The target is the ribosomal processing cysteine protease Prp from a Candidatus Fermentithermobacillaceae bacterium.

Target sequence: MVRARLLRKPAAVASGRAVLCGYVVEGHAGHGKHGSDIVCAAVSAISQTILFALQDILGESEVECRVEEGDMRVCIAPDKAAEEGPKALLKAFELGMRSIAHSYPQSVRIDDTGH

Starting nanobody, numbered sequentially along the chain: QVQLVESGGGLVQPGGSLRLSCAASGSTFRYNSRGWYRQAPGKQRELVAHILGRSTTVYADSVKGRFTISRDNAKNTVYLQMNSLKPEDTAVYYCNEAKFPPLFSSGPPPEGFGSWGQGTQVTVSS

Predicted complex (target, then binder):
Amino acid sequence: MVRARLLRKPAAVASGRAVLCGYVVEGHAGHGKHGSDIVCAAVSAISQTILFALQDILGESEVECRVEEGDMRVCIAPDKAAEEGPKALLKAFELGMRSIAHSYPQSVRIDDTGH
Amino acid sequence: QVQLVESGGGLVQPGGSLRLSCAASGSTFRYNSRGWYRQAPGKQRELVAHILGRSTTVYADSVKGRFTISRDNAKNTVYLQMNSLKPEDTAVYYCNEAKFPPLFSSGPPPEGFGSWGQGTQVTVSS
Repeated sequence: MVRARLLRKPAAVASGRAVLCGYVVEGHAGHGKHGSDIVCAAVSAISQTILFALQDILGESEVECRVEEGDMRVCIAPDKAAEEGPKALLKAFELGMRSIAHSYPQSVRIDDTGH
Repeated sequence: QVQLVESGGGLVQPGGSLRLSCAASGSTFRYNSRGWYRQAPGKQRELVAHILGRSTTVYADSVKGRFTISRDNAKNTVYLQMNSLKPEDTAVYYCNEAKFPPLFSSGPPPEGFGSWGQGTQVTVSS
């Protein structure tokens, strides 16, 4: 099971409203089943592409990240996340991961308790 | 097509150090992951360390704090500094280049995953 957690924090530039400012991806796709390779590839591609895109537009020092096998955390300052570029990238992450979770609910789950 | 050539393997005593090199030639993409997997006799190939994109590193838990991956972009070369070596580190070490390493898989990388070097033997023995 892969769990995608959406990180939301108050932003001063959004009058204290919570904004999507990061994500955590943890676990392993597929309980030893071959179909899990396609889910793992999709999750890996989305999570890494958004990380690289955030690093490219903000600079690496502005993107907090920790990457281990089965554990990736990416976070940026909430006021940066409210800017149009980073906001669109983080929305793309959310939509991509929700699409995978819809198609493969036994392999991917979304955790967004800050809705 | 990228070609990967490993060097720097050998025989060392426990607690010793080695530095592996992986020189790449041919067509590459700067956001491709580059790094190292290893395979011990009778075991599946496993991640050791990778550089994701430009600078983000990932390490297997078993080597964390002992191994350091780095690269020299001018030489198109990735290095693995291996310190405090243990007998359990004995394996063939393979250089890999891939677009997105499978970070959330519970098995070995798929056959044909990225490009692979031919491997270099590391033996840690008294």

All structures and effects on binding described here come from computer prediction, not laboratory measurement.

What happens when the nanobody takes Y to F at position 31 and L to I at position 103? Predicted affinity is essentially unchanged, so the starting design remains the parent sequence. In CDR1, Y31 packs against target F52 and hydrogen-bonds to target D56, whereas F31, lacking the hydroxyl, makes no lasting contact. In CDR3, I103 keeps the backbone bond to target G70 but loses target S44 and Q48. The lost contacts appear dispensable.

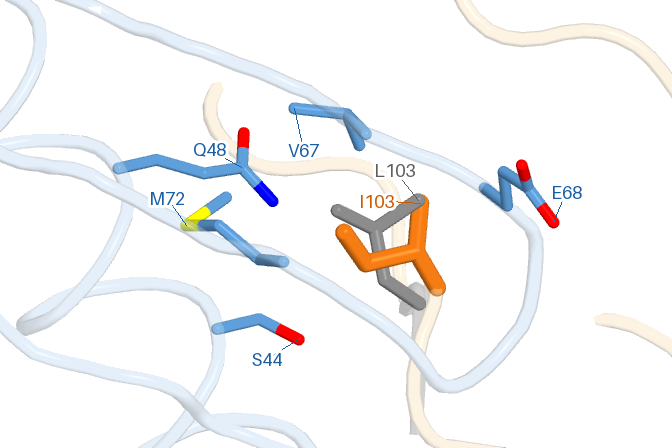
L to I at position 103 near target S44, Q48 and M72, with the old side chain gray, the new one orange and the target blue. Each close-up shows one of several predicted models, with close polar atoms joined by dashes; a bond that most other predictions lack is treated as absent in the text.

How does the binder fare with T to Q at position 56, T to L at 57 and F to V at 104? It underperforms the parent sequence in silico and is set aside. In CDR2, Q56 reaches target C65 but loses L51 and the hydrogen bond to Q55, while position 57 still only grazes the target. F104 lies against target V25, V43, S44 and G70, with a backbone bond to A29. The smaller valine trades these for target V2, G27 and C40, probably filling this largely nonpolar pocket less well.

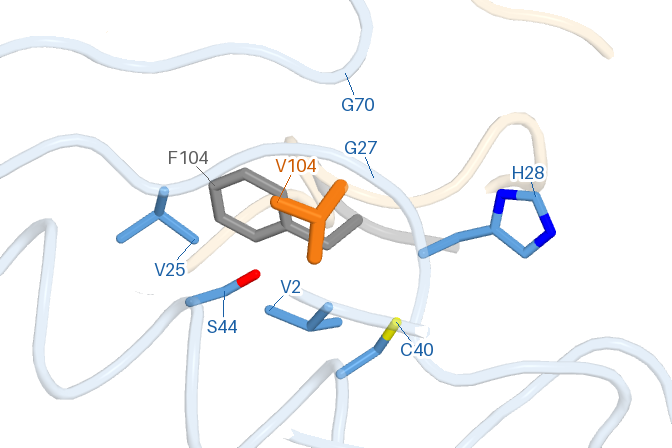
F to V at position 104, with target V2, V25, G27 and C40.

What follows from G to F at position 53, F to Y at 100 and F to I at 104? Predicted affinity decreases sharply, and the parent sequence stays. F53 adds packing against target F52. Y100 gains a hydrogen bond to target T49 but loses F52. I104 still touches the target's valines, yet lacks the contact with G70 and the backbone bond to A29. Losing the ring at 104 may contribute, though this trial cannot separate the three substitutions.

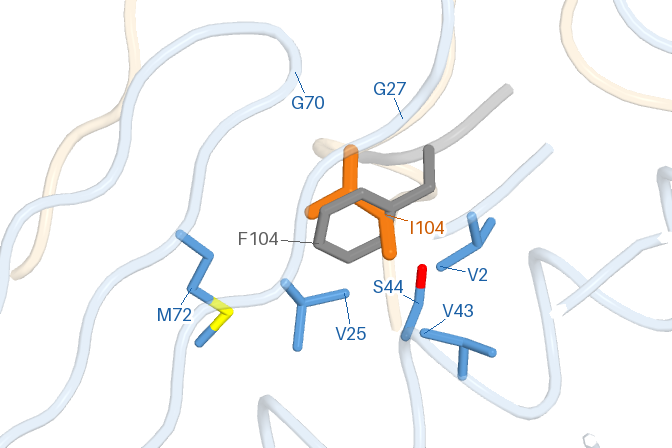
F to I at position 104, with target V2, V25, V43 and G70.

What is the effect of Y to Q at position 31, V to E at 58 and F to L at 100? The set is predicted to destabilize the complex severely and is dropped. No reliable binding arrangement emerges, so only the old contacts offer clues. V58 rests on target V67 and E68, where a glutamate could meet charge repulsion. F100 spans target S44, A45, Q48 and F52, a broad surface for leucine to cover.

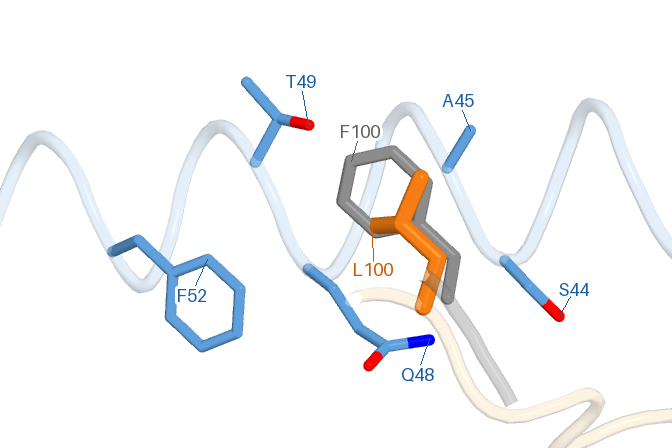
F to L at position 100, with target S44, A45, Q48 and F52.

Where do V to M at position 58 and P to N at 102 leave the design? It performs about the same in silico, and neither substitution is kept. M58 extends the packing on target V67 and E68 to E69. N102 touches target C40 and hydrogen-bonds to S44, which proline only brushes. Extra contacts do not automatically raise predicted affinity, perhaps because a new hydrogen bond merely replaces one with water.

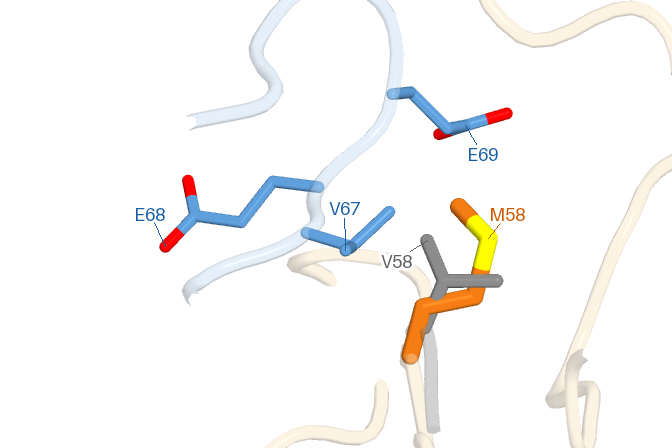
V to M at position 58 beside target V67, E68 and E69.

What about G to L at position 53, P to L at 101 and P to F at 102? Predicted affinity increases, and this becomes the parent sequence. L53 packs against target F52, which glycine hardly reaches. L101 keeps a backbone bond to target Q48 but loses the one to S44. F102 lays its ring along the target helix at D37, C40 and A41, and the backbone bond to target G70 from binder L103 gives way to one between binder F104 and target E69. Added nonpolar burial is a plausible source of the shared gain.

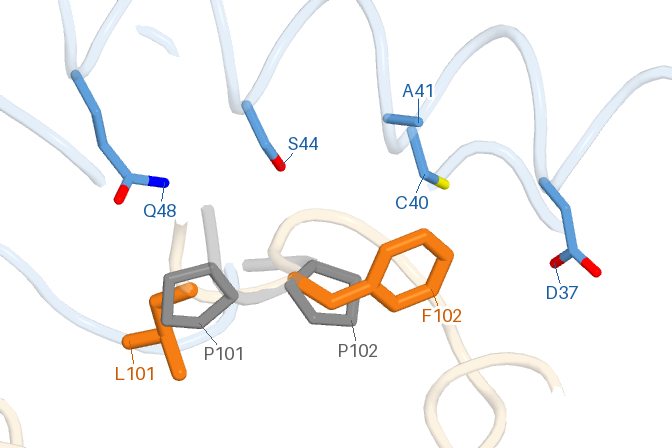
P to F at position 102 and P to L at 101, with target D37, C40, A41 and Q48.

How do S to D at position 55, F to L at 102 and F to Y at 104 play out? The variant underperforms badly in silico and is discarded. D55 loses serine's hydrogen bond to target E60 and puts a negative charge near that acid. L102 holds target C40 and A41 but no longer reaches D37. Y104 hydrogen-bonds to the backbone of target V25 while losing M72 and E69, suggesting that even an added hydroxyl disturbs the ring's fit.

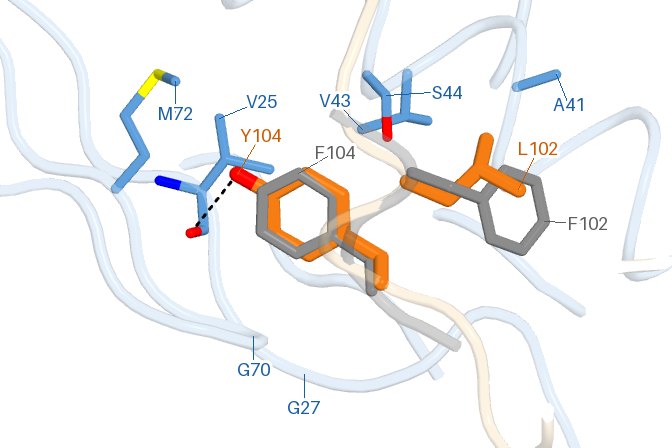
F to Y at position 104 and F to L at 102, with target V25, A41, V43 and M72.

What comes of L to I at position 52, L to N at 53 and K to A at 99? Together they are predicted to stabilize the complex, and all enter the parent sequence. I52 touches target F52 and V67, as leucine does. N53 stays against target F52, and its amide adds a hydrogen bond to Q55. Neither residue at CDR3 position 99 has a steady target contact. Elsewhere, target D56 regains its bond to binder Y31 and loses its salt bridge with binder R54, which therefore seems unnecessary.

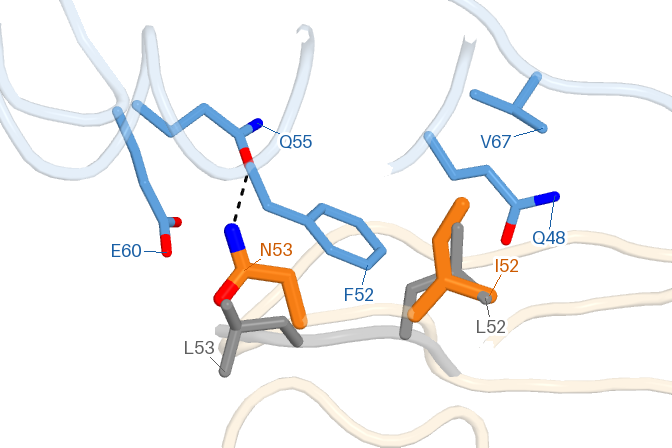
L to I at position 52 and L to N at 53, with target F52, Q55 and V67.

How does the complex respond to N to Y at position 53 and T to L at 56? The pair outperforms the parent sequence in silico and is carried forward. Y53 packs against target F52 and Q55 and hydrogen-bonds to D56, so ring and hydroxyl both find suitable partners. L56 gives up threonine's bond to target Q55 and contact with V67, settling against the nonpolar L51 and C65. These matches apparently outweigh the lost hydrogen bonds, including those from binder Y31 and S55.

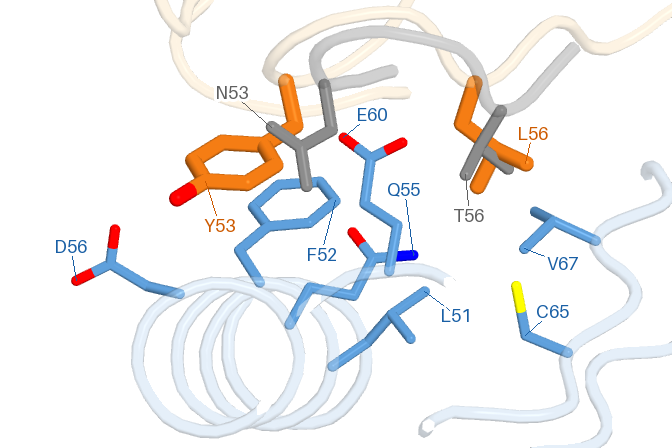
N to Y at position 53 and T to L at 56, with target L51, F52, Q55, D56 and C65.

What do R to N at position 54 and F to H at 104 do? Predicted affinity decreases, leaving the parent sequence in place. Position 54 is peripheral with either residue. H104 keeps bonds to target A29 and E69 and adds one to the backbone of G27, but loses packing on V43, D71 and M72. A smaller, more polar ring probably suits this pocket less well.

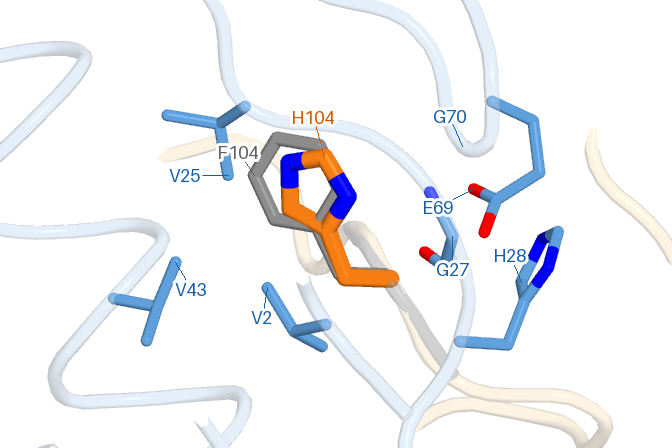
F to H at position 104, with target V25, G27, V43 and G70.

What results from Y to S at position 53, R to I at 54 and F to L at 104? A large destabilization of the complex is predicted, and nothing is retained. S53 touches target F52 and bonds to Q55 but loses D56, while I54 packs on target E60. L104 keeps target V25, V43 and G70 and adds V2 and E26, yet loses D71, M72 and the backbone bond to E69. Hydrophobicity alone may not replace phenylalanine's shape.

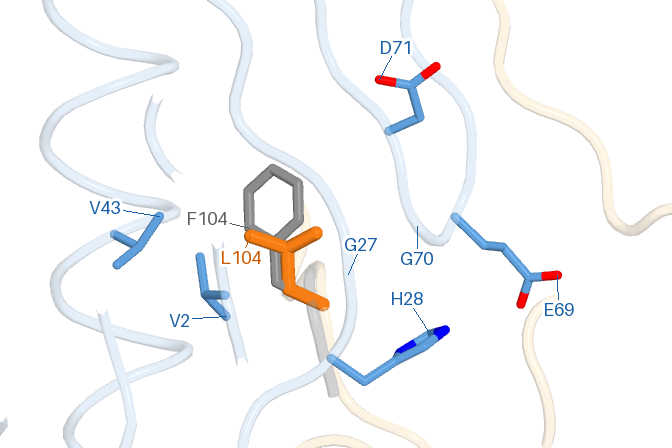
F to L at position 104, with target V2, V43, E69 and D71.

What if V to F at position 58 and L to N at 101 accompany F to L at 104? Predicted affinity decreases steeply, so the parent sequence stands. The binder shifts on the target. F58 moves off target V67 to lie on E68 and E69, and N101 bonds to target S44 instead of Q48. L104 leaves the pocket and touches only target C40, while binder F102 moves toward target V25. The same leucine sits differently here than in the previous trial, showing how contacts depend on accompanying substitutions.

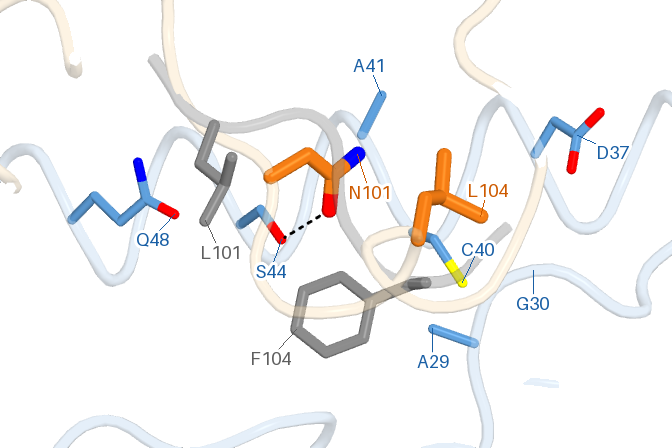
F to L at position 104 and L to N at 101, with the old binder overlaid on the new pose near target C40, S44 and Q48.

How does a design with V to T at position 58, F to Y at 102 and L to K at 103 compare? It underperforms by a wide margin in silico and is not adopted. The pose moves again, and T58 loses steady contact. Y102 leaves target D37, C40 and A41 for a site around S47, Q48 and M72. K103 bonds to the backbone of target G27 and G70 and lies against V43, a potentially costly setting for a charge.

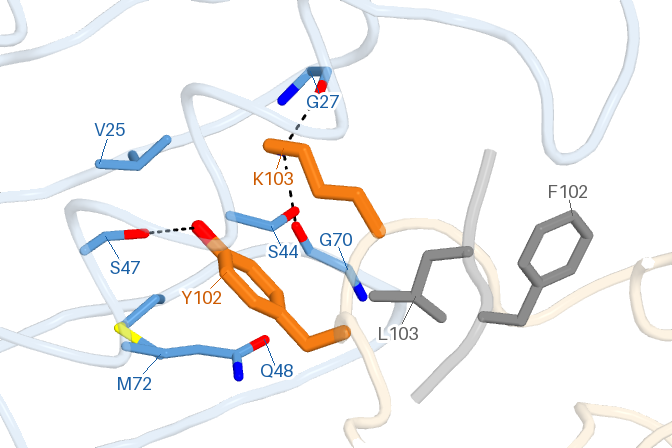
F to Y at position 102 and L to K at 103, with the old binder overlaid on the new pose near target G27, S47, Q48 and G70.

What is the outcome of L to F at position 103, F to N at 104 and S to A at 106? They are predicted to destabilize the complex greatly and are not kept. F103 takes over the pocket at target V25, V43 and G70, leaving N104 against C40 alone. A106 loses serine's bonds to the backbone of target A29 and H31. Offering the ring one position earlier apparently cannot compensate for the loop's lost backbone pairing.

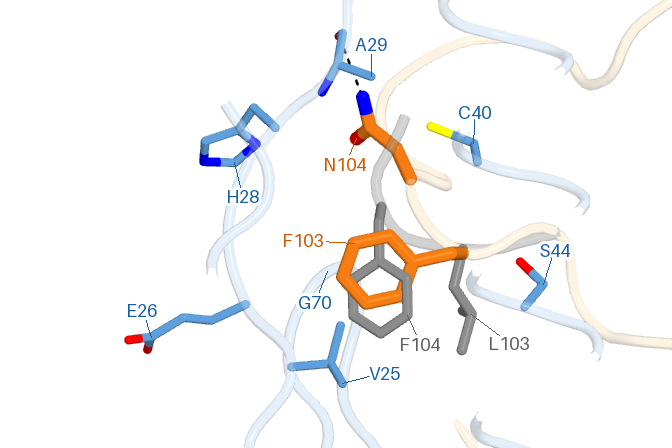
F to N at position 104 and L to F at 103, with target V25, A29, C40 and G70.

What happens with Y to H at position 53, L to Q at 101 and P to N at 108? Predicted affinity decreases greatly, and the parent sequence is unchanged. H53 keeps target F52 but loses Q55 and D56. Q101 preserves the backbone bond to target Q48, and N108 only skims target D37 where proline has no steady contact. Binder L103 and F104 also lose hold of target E69. These modest changes do not fully explain so large a drop.

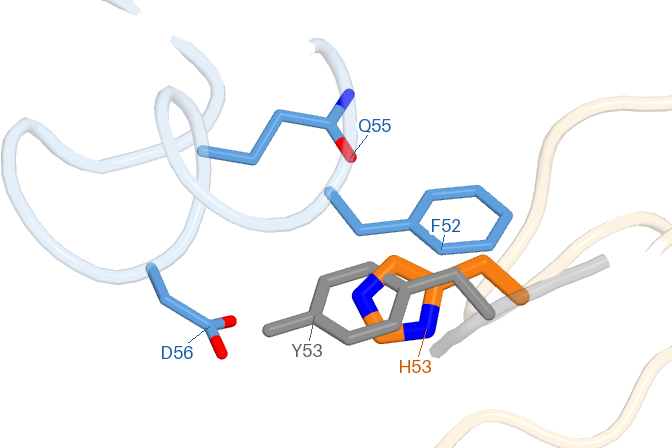
Y to H at position 53 beside target F52, Q55 and D56.

How do Y to G at position 53, F to L at 100 and F to A at 102 affect the design? It strongly underperforms in silico and is set aside. G53 scarcely reaches target F52. L100 keeps target A45 and gains Q48 but loses A41 and S44, while A102 abandons target D37, C40 and A41. Removing three rings probably sacrifices too much buried surface.

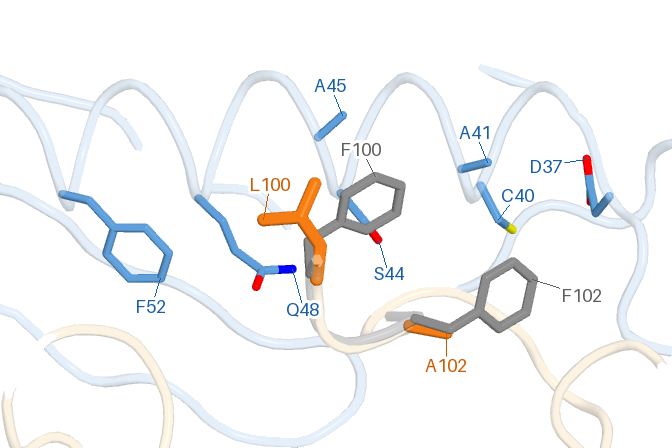
F to L at position 100 and F to A at 102, with target D37, C40, A41, S44 and A45.

The best design carries I52, Y53, L56, A99, L101 and F102. It far outperforms the starting nanobody in silico, and its interface is predicted with confidence.

Final sequence: QVQLVESGGGLVQPGGSLRLSCAASGSTFRYNSRGWYRQAPGKQRELVAHIIYRSLTVYADSVKGRFTISRDNAKNTVYLQMNSLKPEDTAVYYCNEAAFLFLFSSGPPPEGFGSWGQGTQVTVSS

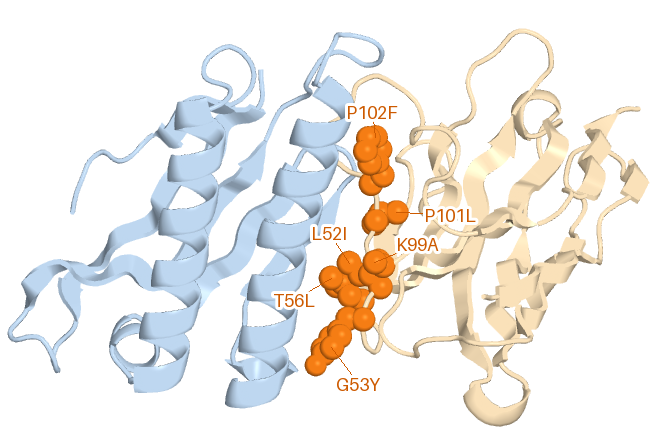
The final complex, with the target pale blue, the binder pale orange and side chains that differ from the start as orange spheres.

The predictions favor a CDR3 with three phenylalanines. Binder F104 fills the pocket at target V25, V43, G70 and M72, while F100 and F102 cover the target helix from D37 to A45. Backbone bonds to target A29, S44, Q48 and E69 hold the loop in place. In CDR2, they favor tyrosine at 53 against target F52, Q55 and D56, and nonpolar side chains at 52, 56 and 58 against target F52, L51, C65 and V67. Framework K64 adds a salt bridge to target E68.

They disfavor replacing the CDR3 rings, especially F104, where every replacement belongs to a design with lower predicted affinity. They also argue against acids near target E60 or E68, lysine at binder position 103, and trading nonpolar packing in the pocket for hydrogen bonds. Because the substitutions always come in groups, each single-position preference remains an inference.